Replacements in a minibinder against a tail assembly chaperone protein

Target, the tail assembly chaperone protein: MDKKLLDALAAKAEQRKADKAKAKQFEVGGQMLDFVKIGHTAQLDAYEAFIEASGNVSTSLSIAAQVIYDCCPALQEPALHAALGITDPYDTVWALMSVREVNVLGQQIFAWLELLPEDENAKAEQDPAKN

Starting binder: RRRRRRRRQALVRAAFEAGGNKYEVFGAEALDEVEDDEEFIRRALEAVRPYLSEEELAAFERELLQ

Modelled complex:
């Protein structure tokens, strides 16, 4: 393997590691909060659950709320739970977001995690200004 | 599959009961990269042990084994 190719592959691997560690901000309850990528196995578990839901609205929204919570450390803070009177951790999401907001953000997070079907990813790439 | 999803939900509830977020209780990766079921359960129980009573820990273990 020539040195130029090795250097390029090593740089790509470092870029991917840095990208996985990066937080991305999304709006929750009128505030821009940091979201962190959950690990690969957790991502697959969420995607499989979404596929198993097969378009069932209630189940799909429940999975979206769980992913929002899991990726957002601020929503997991005990001080927030106490202030909102939360007794079930996933209710933190519903206390701050409408059904519409959860649905939209859930799709954005799946796209951000690169879990959407190949066709969906290609379309998102084609229309960046629209999104 | 479905059992793994239940286990991740159980982690979230256990962290909530412990009075912290899952990253504080289970570490920066929150067991997100653990694929082996037995290793997952073992590490989850050890992580929450300092925070939960024996009764709470037994309930958590039962939930993980469902």
């Amino acid at each position: 393997m020539d040195k130029k190719l090795l250097d390029a592959l090593a740089a790509k691997a470092e870029q991917r590691k840095a990208d996985k560690a990066k937080a991305k901000q999304f709006e929750v309850g009128g505030q821009m909060l940091d979201f962190v990528k959950i690990g690969h196995t957790a991502q697959l578990d969420a995607y499989e659950a979404f596929i198993e839901a097969s378009g069932n609205v209630s189940t799909s929204l429940s999975i979206a709320a769980q992913v929002i919570y899991d990726c957002c450390p601020a929503l997991q803070e005990p001080a927030l739970h106490a202030a909102l009177g939360i007794t079930d951790p996933y209710d933190t999401v519903w206390a701050l977001m409408s059904v519409r907001e959860v649905n939209v953000l859930g799709q954005q997070i799946f796209a951000w995690l690169e879990l959407l079907p190949e066709d969906e990813n290609a379309k998102a790439e084609q229309d960046p200004a629209k999104n | 599959r479905r059992r793994r999803r239940r286990r991740r939900q159980a982690l979230v509830r256990a962290a909530f009961e412990a009075g912290g977020n899952k990253y504080e209780v289970f570490g920066a990766e929150a067991l997100d990269e653990v694929e082996d079921d037995e290793e997952f359960i073992r590490r989850a129980l050890e992580a929450v042990r300092p925070y939960l009573s024996e009764e709470e820990l037994a309930a958590f273990e039962r939930e993980l084994l469902q």

All structures and binding outcomes here are computed predictions, not measurements.

1. What does R13K/F16R/K22P do to the starting design? Prediction: a large loss. In the starting binder, Arg13 rests against target Pro89, Phe16 nestles among target His81, Ile86, Thr87 and Pro89, and the Lys22 backbone hydrogen-bonds to target Gln76. The mutant cannot be placed reliably on the target. A charge in the phenyl ring's niche and a proline lacking a backbone NH are both plausible causes.

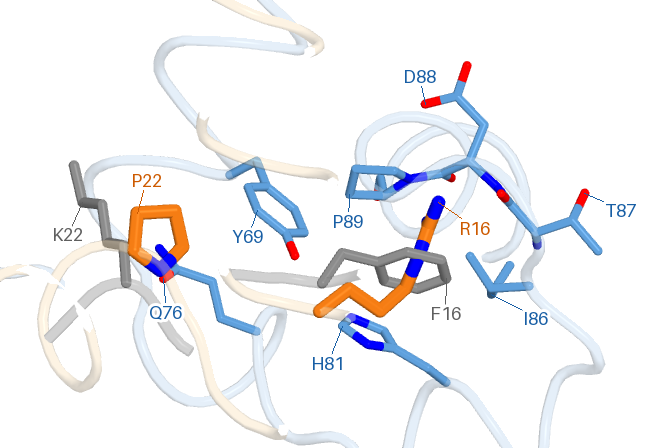
F16R and K22P are overlaid on the earlier pose, with old side chains gray, new ones orange and target residues, including Gln76, His81 and Pro89, blue. Only one of the repeated predictions is pictured each time, with dashes for its possible hydrogen bonds; the discussion ignores those that don't recur across predictions.

2. How does R8L/K22N/E33Y fare? Prediction: it underperforms the starting design in silico. Binder Arg8 forms a salt bridge with target Asp45 that leucine cannot make. Binder Lys22 bonds to target Gln76, and binder Glu33 lies along target Gly39 and His40. The mutant's position is uncertain, so its new contacts are unknown.

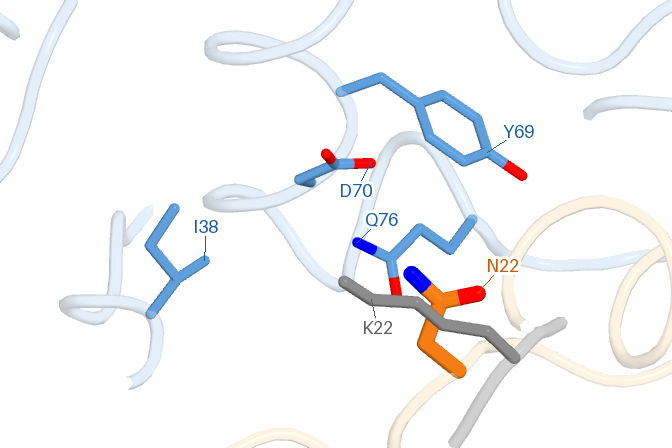
K22N is shown with target Tyr69, Asp70 and Gln76.

3. What follows from V12A/N21M? Prediction: the pair is expected to reduce affinity sharply. Val12, on the binder's first helix, fits against target Tyr69, Pro89 and Tyr90, while Asn21 in the following loop hydrogen-bonds to target Glu77. No dependable complex emerges for the mutant. Alanine may underfill the hydrophobic patch, and methionine lacks asparagine's hydrogen-bonding amide.

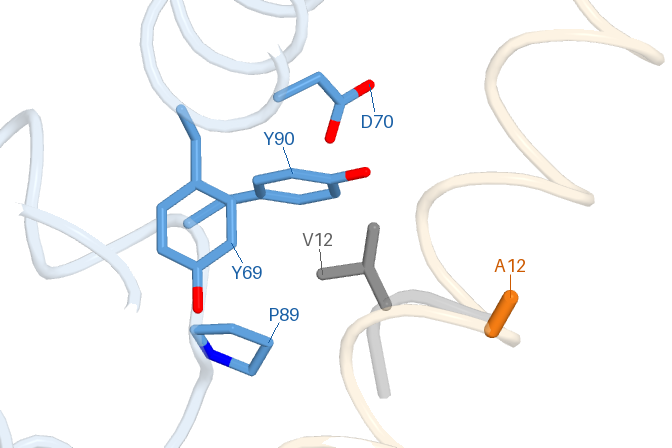
V12A is laid onto the earlier pose beside target Tyr69, Pro89 and Tyr90.

4. What about R4P/R8P/Y23F? Prediction: the mutant is far less likely to bind, by the model. Binder Arg4 and Arg8 both pair with target Asp45, and binder Tyr23 hydrogen-bonds to the backbone of target Asp70. The replacements remove two charges and a hydroxyl, and the prolines probably distort the first helix. The model finds no convincing placement.

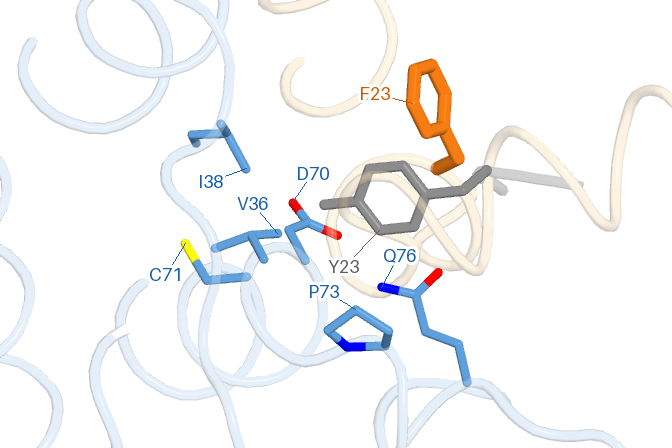
Y23F is superimposed on the earlier pose near target Asp70, Pro73 and Gln76.

5. How does G20L/E33D compare with the start? Prediction: a large gain, making this the working design. In a binder loop, the shorter Asp33 keeps glutamate's hydrogen bond to the backbone of target His40 and adds one to Thr41. A carboxylate may suit the exposed NH groups where this target helix begins. Binder Leu20, like glycine, only grazes target Gln76 and Pro78, though neighboring binder Asn21 gains a bond to the backbone of target Pro73. Either replacement could be responsible.

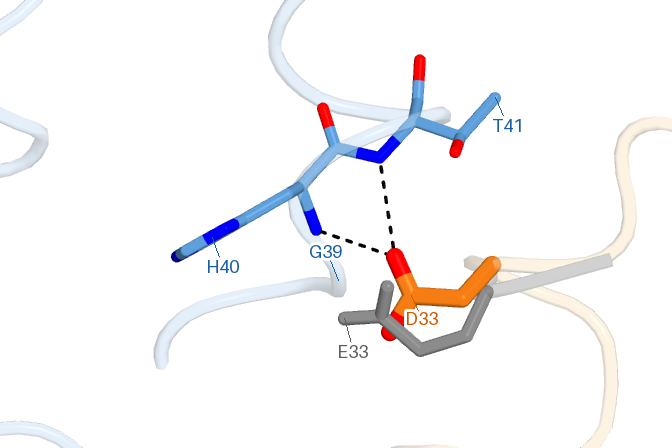
E33D appears with target Gly39, His40 and Thr41.

6. What happens with A28P? Prediction: it outperforms the working design in silico and is carried forward. Ala28 in the binder loop has no lasting contact, whereas proline meets target Asp19 and Val36 and makes a main-chain hydrogen bond with Gly39. The ring may hold the loop in a suitable shape. Other contacts rearrange, with binder Tyr23 trading its bond to target Asp70 for one to Gln76.

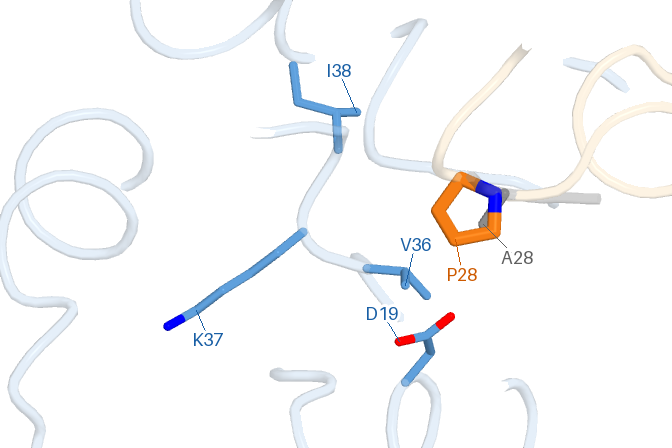
A28P is drawn with target Asp19, Val36 and Ile38.

7. What is the effect of F16H? Prediction: a large loss. Binder Phe16 now touches target His81 and the whole stretch from Ile86 to Pro89. Histidine hydrogen-bonds to target His81 and the backbone of Ile86 and Thr87, but packs less widely. The new polar bonds apparently cannot make up for the larger, more hydrophobic ring.

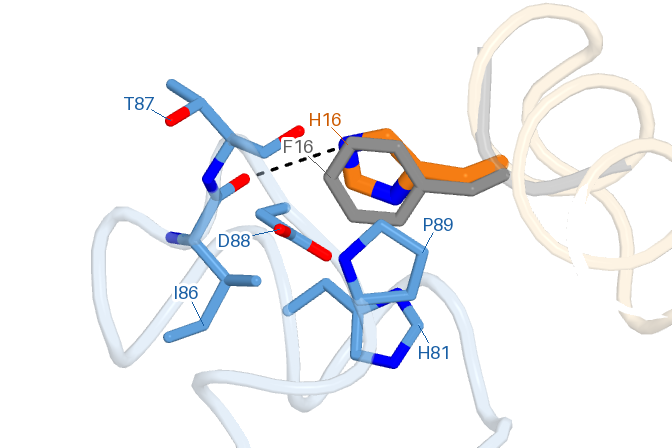
F16H is shown with target His81 and Ile86 through Pro89.

8. Where does D32K lead? Prediction: it is expected to reduce affinity greatly. Binder Asp32 leans on target Thr41, while lysine finds no stable partner, and binder Pro28 loses touch with target Asp19. A positive charge may be poorly suited to the start of the target helix, where backbone NH groups favor acids.

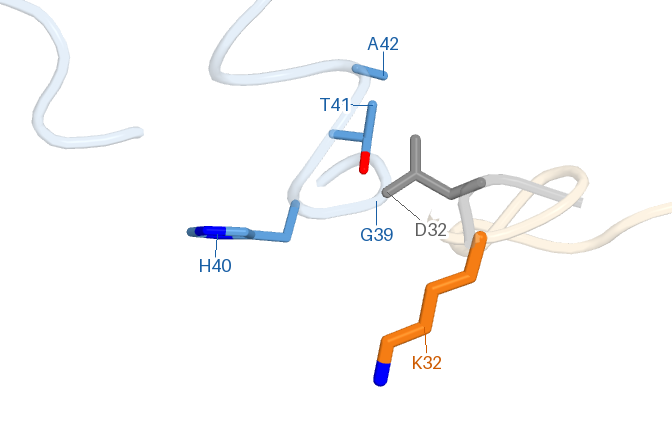
D32K appears with target Gly39 through Ala42.

9. How does P28S perform? Prediction: it underperforms in silico by a wide margin. Serine keeps none of the binder proline's contacts with target Asp19, Val36 and Gly39. The binder shifts, and its Asp32 leaves target Thr41. Since alanine also ranks below proline, the ring's rigidity or packing probably matters here.

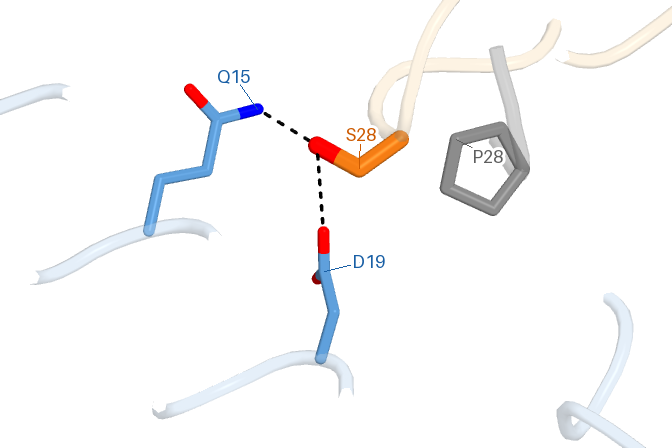
P28S is shown with target Gln15 and Asp19, the old binder laid onto the new pose.

10. What does R13D change? Prediction: binding is much less likely, by the model. Arg13 on the binder's first helix forms a salt bridge with target Asp88, whereas aspartate merely brushes target Pro89. Binder Pro28 also loses contact with target Asp19 and Val36. Turning an attractive charge pair into a repulsive one is the likely cause.

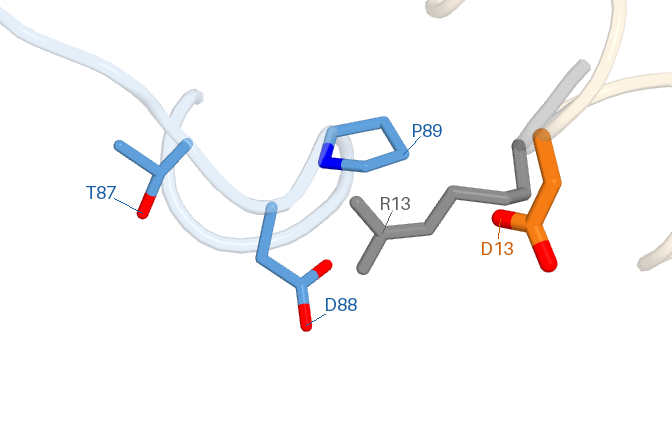
R13D is drawn beside target Thr87, Asp88 and Pro89.

11. What comes of E17R/K22F/Y51E? Prediction: a gain, and all three replacements join the working design. Their own contacts do not explain it. Binder position 17 skims target Thr87 before and after, Phe22 touches target Gln76 less than lysine does, and position 51 on the third helix has no steady partner. Elsewhere, binder Arg8 switches its salt bridge from target Asp45 to Asp70, and binder Arg5 and Gln9 gain contact with target Ala46 and Tyr90, respectively.

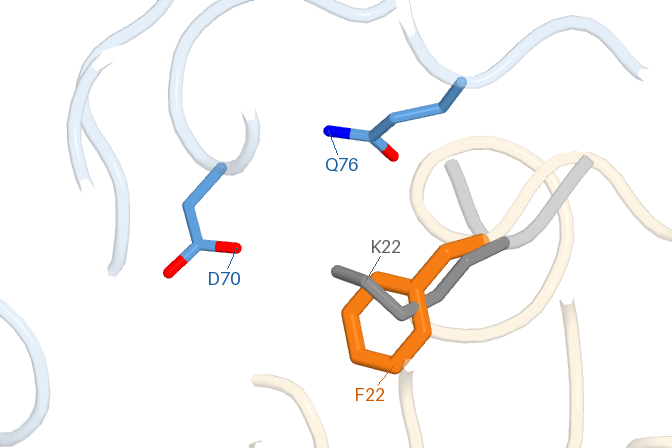
K22F appears with target Asp70 and Gln76.

12. How does R1F/R5E/E24Y turn out? Prediction: it underperforms the working design in silico. The binder gives up salt bridges from Arg1 to target Glu48 and from Glu24 to target Lys20, along with Arg5's hydrogen bond to target Gln66. All three new side chains make only glancing contacts. Binder Glu5 may also be repelled by target Asp45, but the effects cannot be separated.

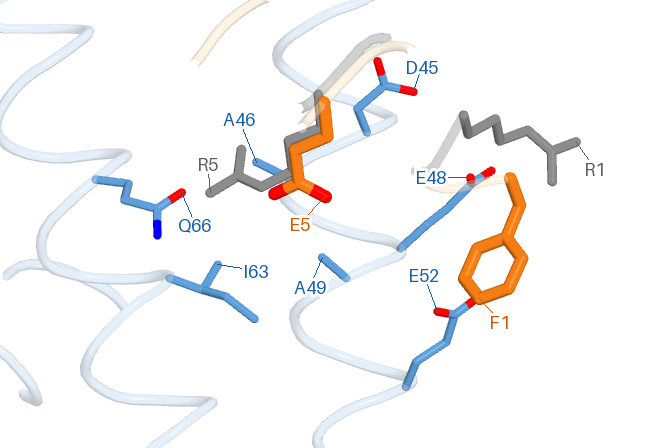
R5E and R1F are shown with target Asp45, Glu48, Glu52 and Gln66.

13. What is expected of R2F/L20R/D32E? Prediction: a large loss. Binder position 2 loses a faint contact with target Glu52, and position 20 stays at the fringe of target Gln76 and Pro78. Binder Glu32 actually adds hydrogen bonds to the backbone of target His40, Thr41 and Ala42. The contacts leave the result largely unexplained, though binder Glu24 now sits near the like-charged target Glu77.

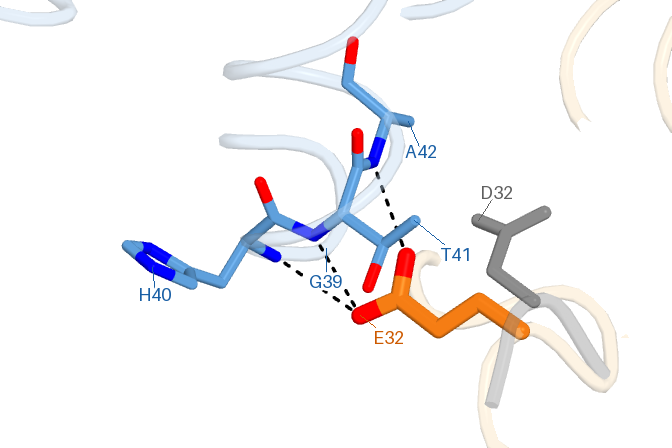
D32E is drawn with target Gly39 through Ala42.

14. How does the model judge F16I/L20E? Prediction: the mutant is far less likely to bind. It has no trustworthy pose. Isoleucine probably cannot cover target His81 and the Ile86 to Pro89 stretch as the binder's flat Phe16 ring does. Glutamate at binder position 20, where leucine lightly touches target Gln76 and Pro78, might also repel target Glu77.

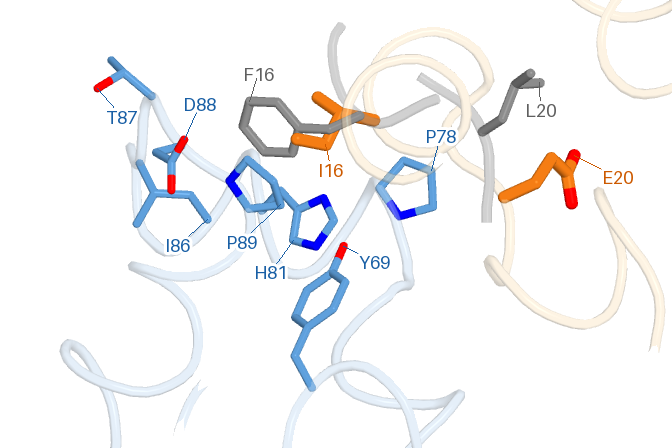
F16I and L20E are overlaid on the earlier pose near target Pro78, His81, Ile86 and Pro89.

15. What does R5F/G27A bring? Prediction: it is expected to reduce affinity substantially. Binder Phe5 keeps arginine's contacts with target Asp45 and Ala46 and reaches Ala49 and Ile63, but forfeits the hydrogen bond to Gln66. Binder Ala27 loses glycine's fleeting contact with target Arg16 and may strain the loop. Either replacement could account for the drop.

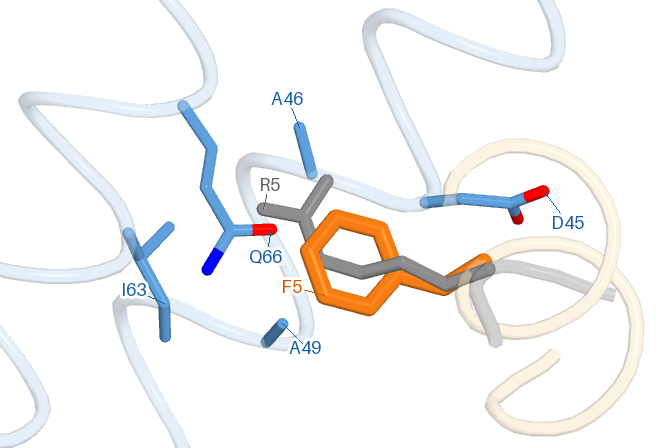
R5F appears with target Asp45, Ala49, Ile63 and Gln66.

16. And R5W on its own? Prediction: essentially no change, so the working design keeps Arg5. Tryptophan preserves the contacts with target Asp45 and Ala46 and the hydrogen bond to Gln66, while extending to Ala49 and Val67. This suggests that a large hydrogen-bond donor can serve at binder position 5 without a positive charge.

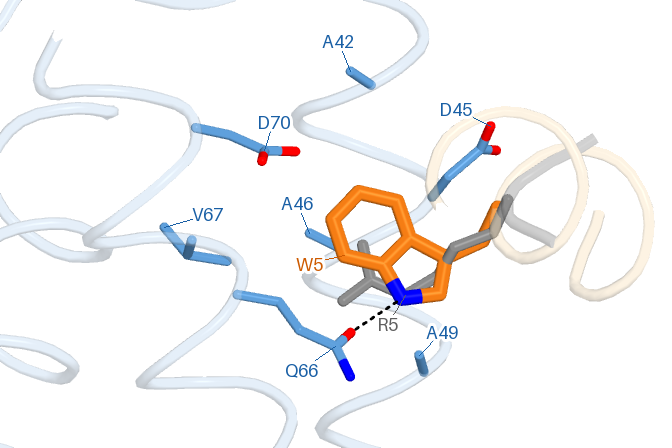
R5W is shown with target Asp45, Ala49, Gln66 and Val67.

17. What results from R5I/Q9W/E29S? Prediction: a loss. Binder Ile5 retains only the contact with target Asp45. Binder Trp9, like glutamine, bonds to target Gln66 and touches Tyr90, while binder position 29 remains marginal beside target Gly39. Binder Arg13 also loses its salt bridge to target Asp88. That break and position 5's missing hydrogen bond may both contribute.

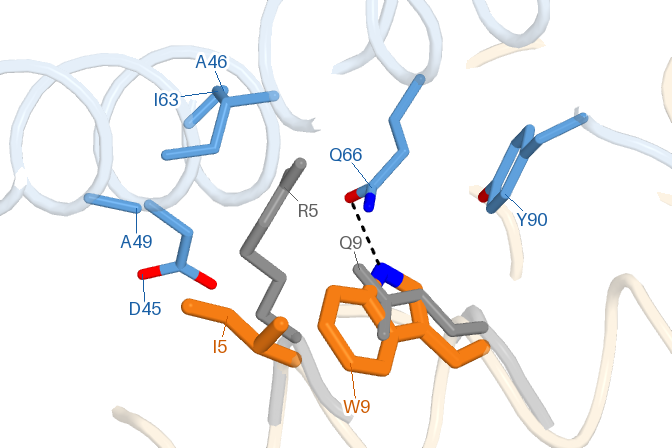
R5I and Q9W are drawn with target Asp45, Gln66 and Tyr90.

18. How does R8Y compare? Prediction: it performs about the same in silico and is not adopted. Tyrosine keeps the binder's contact with target Ala42 and lies against Asp70 in place of the salt bridge. Binder Asp32 gains bonds to the backbone of target His40 and Thr41, which may help offset the lost charge pair.

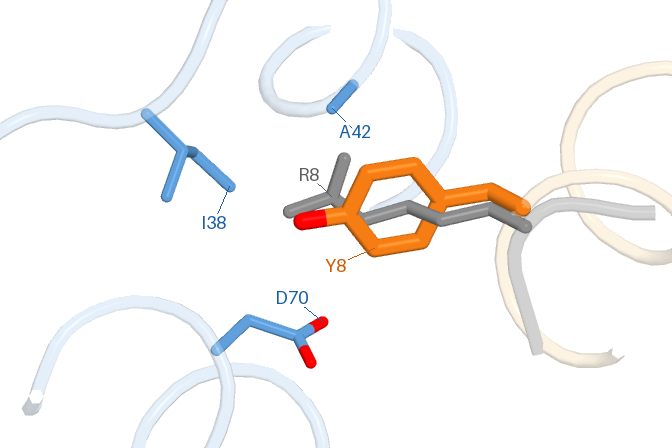
R8Y appears with target Ile38, Ala42 and Asp70.

The best design is mutant 11, carrying E17R/G20L/K22F/A28P/E33D/Y51E. It far outperforms the start in silico, and its interface is modeled with confidence.

Final binder: RRRRRRRRQALVRAAFRAGLNFYEVFGPEALDDVEDDEEFIRRALEAVRPELSEEELAAFERELLQ

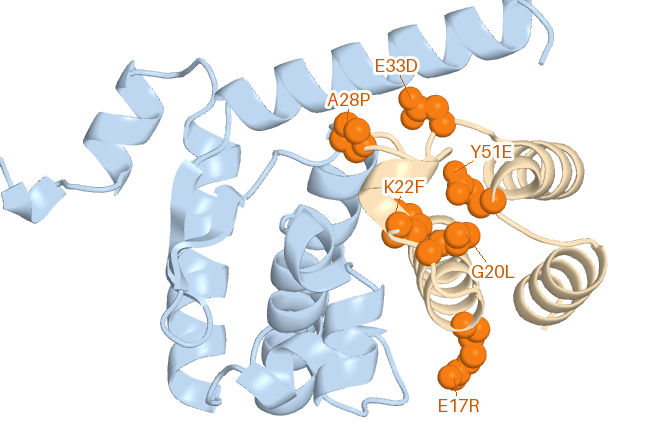
The final complex shows the target in pale blue, the binder in pale orange and side chains that differ from the start as orange spheres.

What does this target want from a binder? Along the binder's first helix, the predictions favor a hydrophobic aromatic ring, Phe16, against target His81 and Ile86 to Pro89, and a positive Arg13 opposite target Asp88. Binder Val12 covers target Tyr69, Pro89 and Tyr90, though it is never tested alone. Binder position 5 suits arginine or tryptophan, both donors to target Gln66, and position 8 accepts arginine or tyrosine. Binder Arg1 and Arg4 pair with target Glu48 and Asp45.

Further along the binder, the predictions favor a rigid Pro28 and short acidic side chains at 32 and 33 near target Thr41, although support for Asp33 comes only together with Leu20. In the modeled complex, binder Asn21, Tyr23 and Glu24 add polar links to target Glu77, Asp19 and Lys20, respectively.

The predictions argue against reversing the binder's charge at 13 or 32, or replacing Phe16 or Pro28. On evidence from combined replacements, they also disfavor prolines in the first helix and side chains at 5 that cannot donate a hydrogen bond. Extra hydrogen bonds alone do not ensure a predicted gain.